# Fitting a nanobody to a bacterial cupin

A loop proline, flanked by an aspartate and a glycine, marks this site on the target, a bacterial cupin. Around it lie further glycines, acidic loop residues and hydrophobic strand residues.

Target sequence: MDNRSHREFHPVDPDDGWQVPSGYPDGIQQKVLAGGLDEGGRRGLRTRLLRFDPGSFTTRPFVHDYWEEVVLVSGDLEVGGQPFTPLTYACRPPGVAHGPFRSVGGCVLFEVHYFGPGEGDPA

Starting nanobody (VHH): QVQLQESGGGLVEAGGSLRLSCLGSGLISSNLPMGWFRQAPGKEREFVASISGNGGTTNYADSVKGRFTISRDNAKNTVYLQMSSLKPEDTAVYYCAGNRIGYGTVWGQGTQVTVSS

The structures and binding effects described here, however plausible, are computed rather than measured. Numbering runs sequentially along each chain, not by an antibody scheme. All mutations are in the binder, each variant starts from the best design so far, and target residues are always identified as such.

## CDR2 and CDR1

Q: In CDR2, S50 rests against target P54. What does S to R at position 50 do?

A: It is predicted to improve binding and is carried forward. R50 hydrogen-bonds to the backbone of target G55 and lies against target S56, while framework F37 gains contact with target G55. Arginine's longer reach probably helps.

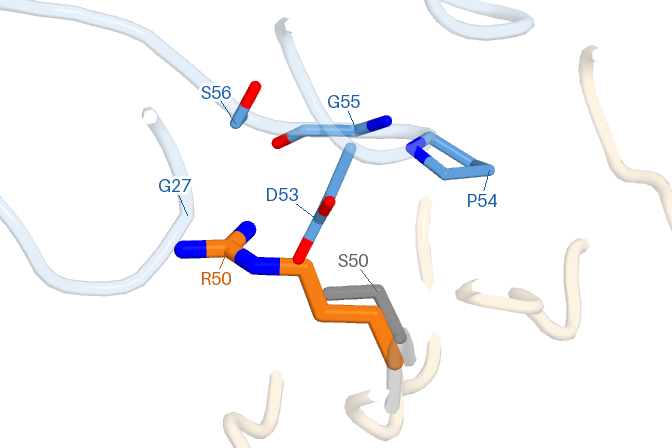
S to R at position 50, with the old side chain gray, the new one orange, and target G27 and D53 through S56 blue. The close-ups each come from a single predicted structure, whose polar contacts are dashed; the description keeps to bonds found in a majority of the models.

Q: S29 in CDR1 initially hydrogen-bonds to target D15 but now has no steady partner. How does S to G at position 29 fare?

A: By the model, this variant is more likely to bind, and it becomes the best design so far. G29 has no lasting contact either, so the contacts leave the gain unexplained.

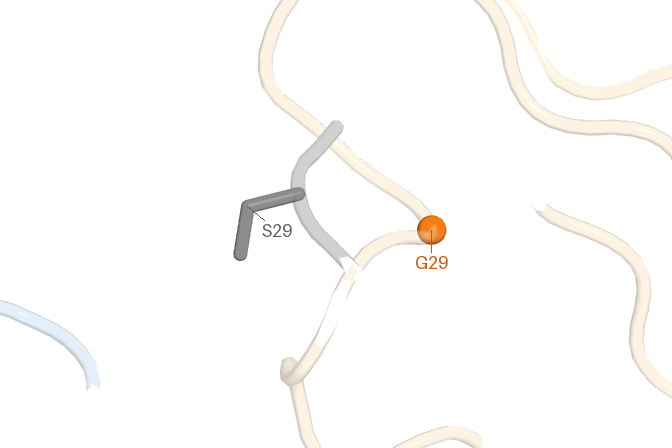
S to G at position 29, with the old binder overlaid on the new pose and no target residue close enough to draw.

## Along CDR3

Q: G98 grazes target P54 and G105. What follows from G to L at position 98?

A: The complex is predicted to be strongly destabilized, so glycine stays. Leucine still only grazes those residues. N31 gains a backbone hydrogen bond with target D15, but R50 loses a salt bridge to target D26 present in the best design so far. The added bulk may distort the base of CDR3.

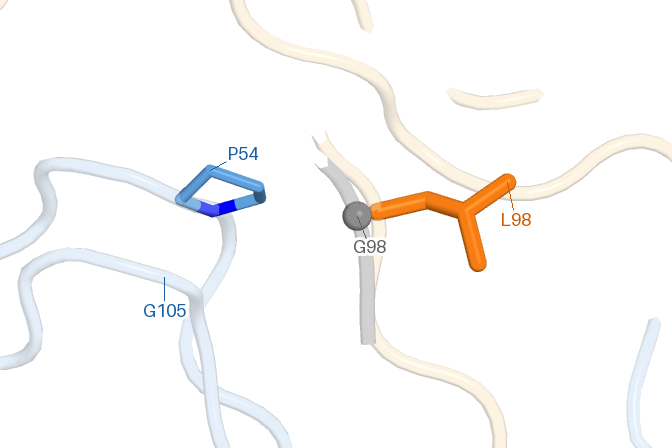
G to L at position 98, beside target P54 and G105.

Q: R100 lies against target P14. What is the effect of R to V at position 100?

A: The mutation is predicted to impair binding and is dropped. Valine finds no steady partner, perhaps for lack of reach, and the R50 salt bridge disappears. New contacts from N99 to target C107 and I101 to target W18 apparently do not compensate.

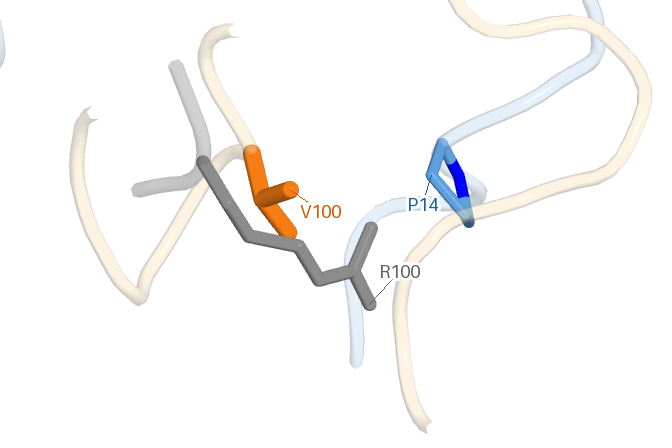
R to V at position 100, near target P14.

Q: Starting again from the arginine against target P14, what about R to I at position 100?

A: This variant is also less likely to bind, by the model, and R100 remains. Isoleucine makes a backbone hydrogen bond with target S74 but gives up target P14. Both results suggest that a shorter, branched side chain is a poor substitute here.

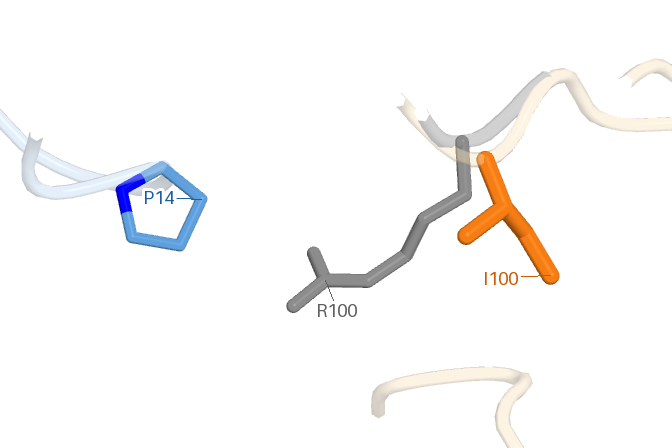
R to I at position 100, near target P14.

Q: N99 hydrogen-bonds to target S74 and touches target G106, while G104 brushes target S74. What happens with N to I at position 99 plus G to Q at position 104?

A: The pair is predicted to impair binding severely and is discarded. No reliable bound arrangement emerges. Isoleucine's side chain cannot hydrogen-bond and glutamine may strain the loop, but their effects cannot be separated.

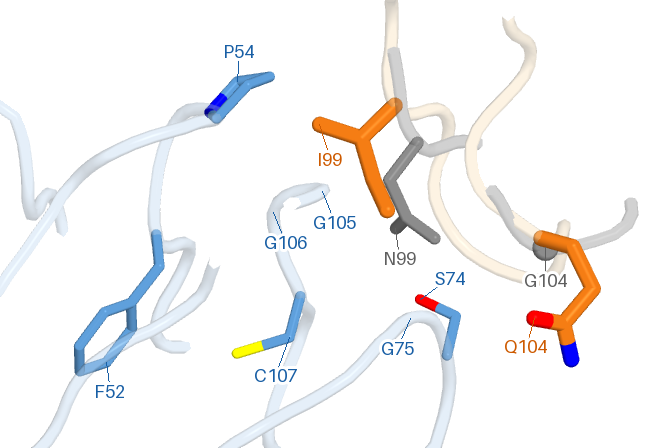
N to I at position 99 and G to Q at position 104, with target residues including S74 and G106.

Q: A97 lightly touches target P54. How does A to E at position 97 fare?

A: The model makes binding far less likely, so the mutation is dropped. The nanobody cannot be placed with confidence. Burying a charge beside the nonpolar proline ring may be costly.

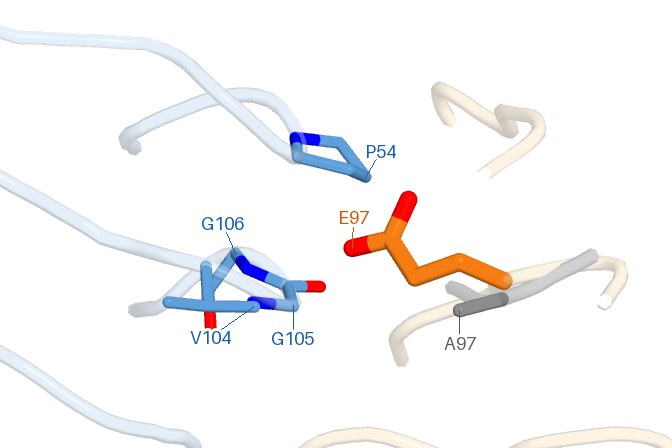
A to E at position 97, overlaid on the earlier pose beside target P54 and V104 through G106.

## CDR2 and CDR3

Q: T58 in CDR2 has no steady contact with the target. What does T to I at position 58 do?

A: It is predicted to destabilize the complex, and threonine stays. Isoleucine likewise finds no partner, and R50 loses its salt bridge to target D26, suggesting an indirect effect through the shape of CDR2.

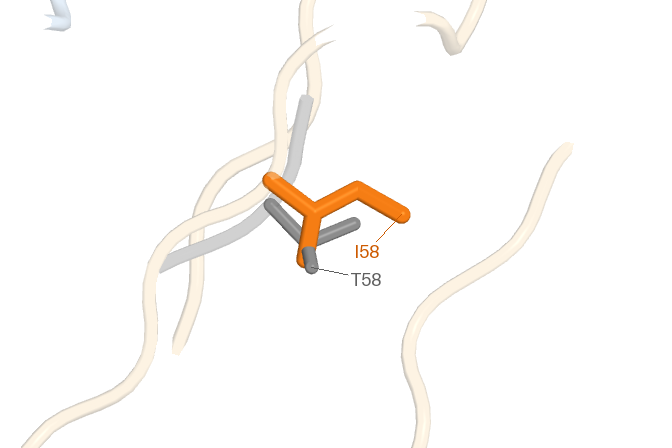
T to I at position 58, with no target residue close enough to draw.

Q: R50 hydrogen-bonds to the backbones of target D26 and G55, pairs with that aspartate's charge and touches target S56. I101 rests on target S74 and V108. What comes of R to G at position 50 with I to L at position 101?

A: Predicted binding is greatly impaired, and the pair is rejected. G50 merely brushes target P54, and L101 only skims target P14, L49 and V108. F47 gains contact with target P54, but N31, T105 and W107 lose contacts. Removing arginine's network is a plausible cause, though this variant does not isolate it.

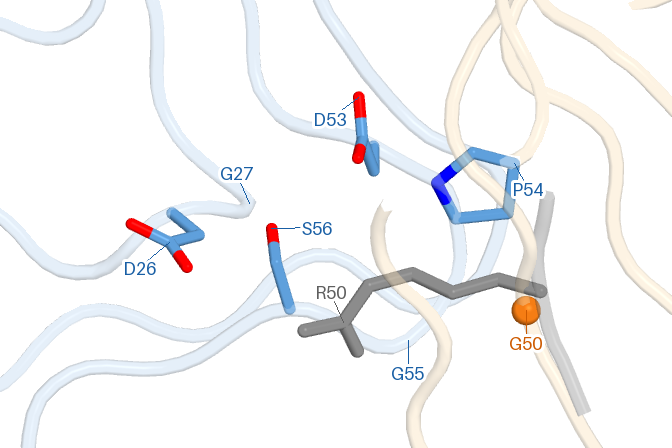
R to G at position 50, with target residues including D26, G55 and S56.

Q: G104 makes only glancing contact with target S74. What about G to Y at position 104?

A: By the model, the variant is far less likely to bind, so glycine is retained. Its placement on the target is uncertain. As may be true with glutamine, the loop could need glycine's small size or backbone freedom.

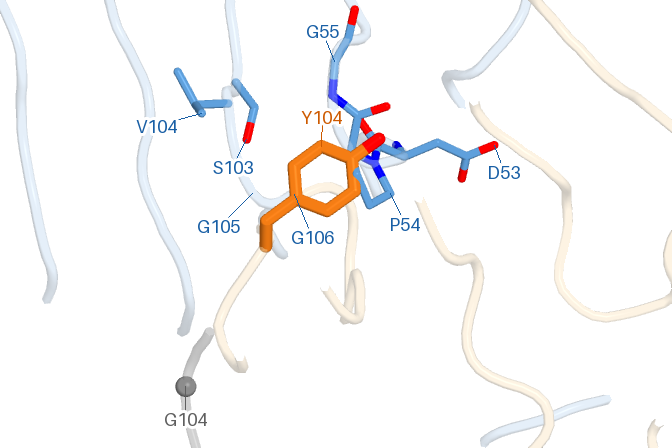
G to Y at position 104, overlaid on the earlier pose near target D53 through G55 and S103 through G106.

## CDR1 and CDR3

Q: P33 in CDR1 sits against target R51 and D53. What does P to S at position 33 do?

A: The model predicts a less stable complex, and proline stays. Serine hydrogen-bonds to target D53 but loses target R51. The R50 salt bridge and N99's packing against target S74 also go. Proline's shape and rigidity may be worth more than the new bond.

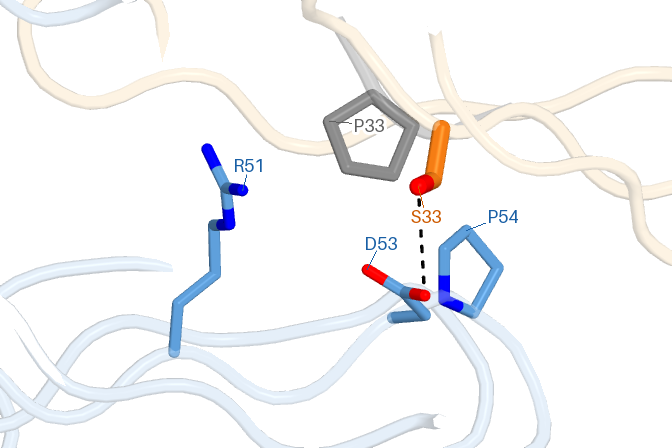
P to S at position 33, beside target R51, D53 and P54.

Q: N31 touches target D15. How does N to D at position 31 fare?

A: It is predicted to impair binding sharply and is not kept. No dependable pose is found, but repulsion between the aspartates is a reasonable explanation.

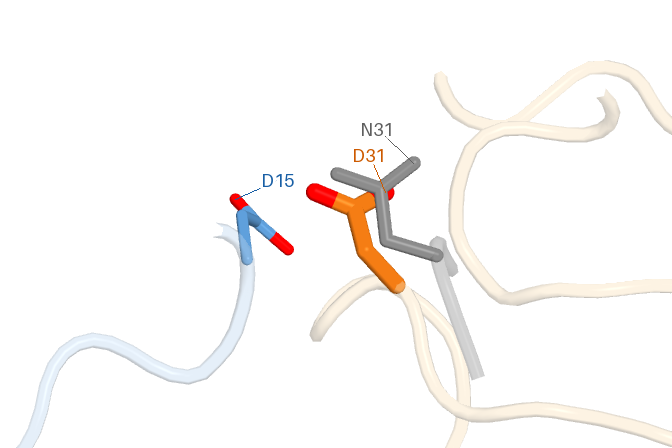
N to D at position 31, near target D15.

Q: G35 grazes target P54, and I101 lies against target S74 and V108. What follows from G to P at position 35 with I to V at position 101?

A: Binding becomes far less likely, by the model, and neither mutation is kept. The bound geometry is uncertain. Proline may disrupt the backbone, valine may be too short, or both.

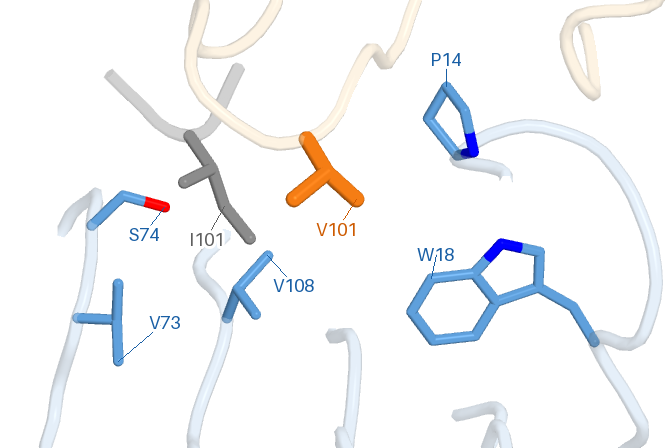
I to V at position 101, with target residues including S74 and V108.

Q: A97 just reaches target P54, while I101 still contacts target S74 and V108. What about A to V at position 97 with I to L at position 101?

A: Together they are predicted to stabilize the complex, giving the new best design so far. V97 nestles against target P54 and G105, and L101 against target V12, L49 and V108. Better hydrophobic packing probably outweighs losing the R50 salt bridge, though neither mutation can be credited alone.

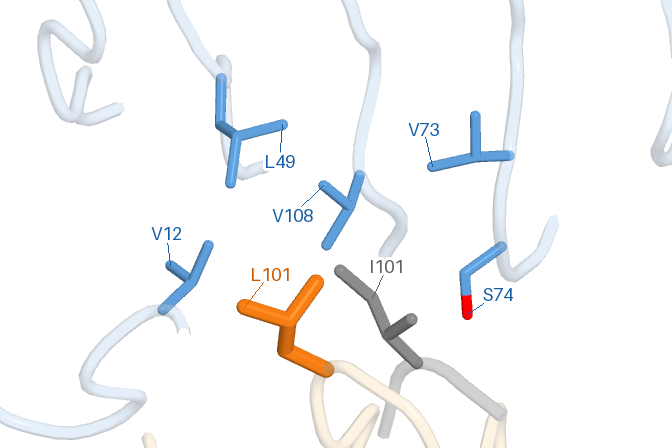
I to L at position 101, with target residues including V12, L49 and V108.

Q: N99 hydrogen-bonds to target S74 and touches target G106, and T105 rests on target G105. What happens with N to I at position 99 plus T to R at position 105?

A: A large destabilization is predicted, so the pair is set aside. The model settles on no trustworthy pose. Both variants containing I99 fare badly, hinting that asparagine's hydrogen bond matters, but each carries another mutation.

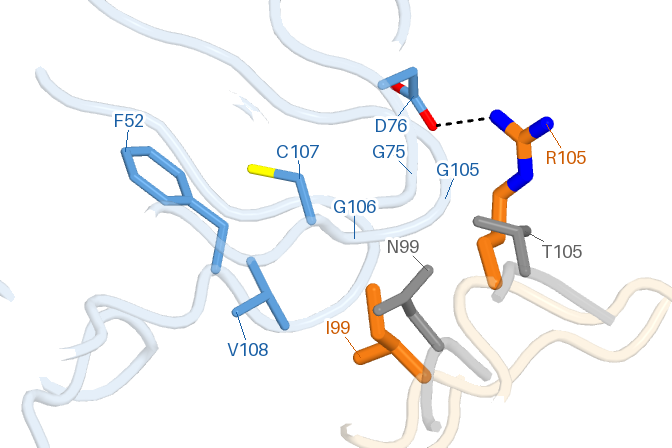
N to I at position 99 and T to R at position 105, with target residues including G75, G105 and G106.

Q: M34 in CDR1 scarcely contacts target P54. What does M to G at position 34 do?

A: It is predicted to impair binding greatly, and methionine stays. G34 has no steady contact. N99 shifts its hydrogen bond from target S74 to the backbone of target G106, T105 bonds to the backbone of target G105, and L101 reaches target P14. This methionine usually points into a nanobody's core, so removing it may unsettle the loops.

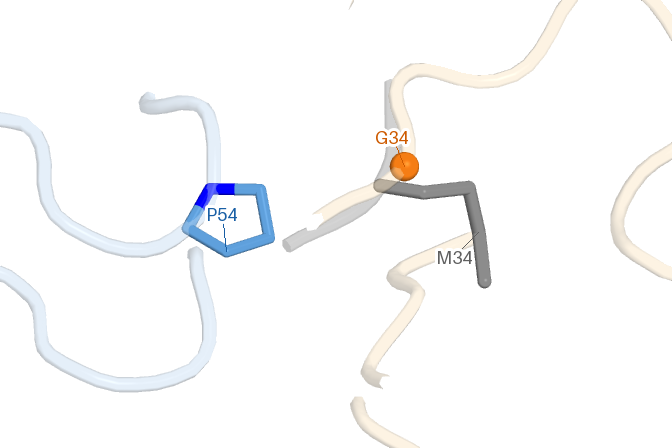
M to G at position 34, near target P54.

## The whole interface

The best design overall combines S to G at position 29, S to R at position 50, A to V at position 97 and I to L at position 101. By the model, it is far more likely to bind than the starting design, although confidence in its interface is moderate.

Final sequence: QVQLQESGGGLVEAGGSLRLSCLGSGLIGSNLPMGWFRQAPGKEREFVARISGNGGTTNYADSVKGRFTISRDNAKNTVYLQMSSLKPEDTAVYYCVGNRLGYGTVWGQGTQVTVSS

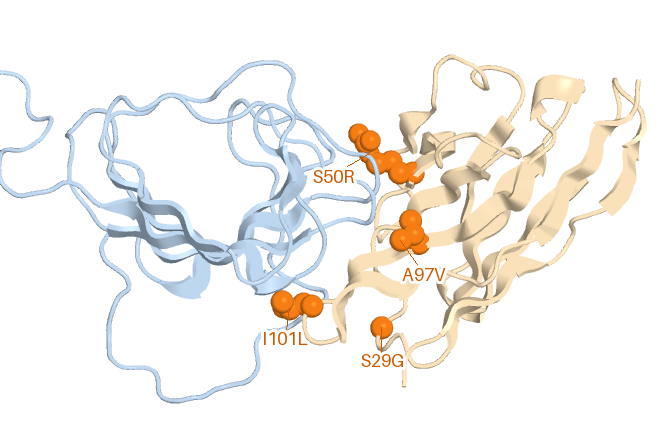
The final complex, with the target pale blue, the binder pale orange and the mutated side chains as orange spheres.

The predictions favor nonpolar packing in neighboring patches. F37, F47, V97 and W107 cover the loops bearing target P54 and V104, while L101 meets target V12, L49 and V108. P33 supplies a rigid ring against target R51 and D53.

They also favor well-placed polar side chains: a long hydrogen-bond donor at position 50 for the backbone of target G55, arginine at 100 for target P14 and a salt bridge with target D15, and probably asparagine at 99 for target S74. Glycine is preferred to serine at 29, for reasons the contacts do not reveal.

They argue against negative charge at binder positions 31 and 97, bulk at 98 and 104, and shorter branched residues at 100. Even M34 and T58, with little or no target contact, are better kept than changed to glycine and isoleucine, respectively.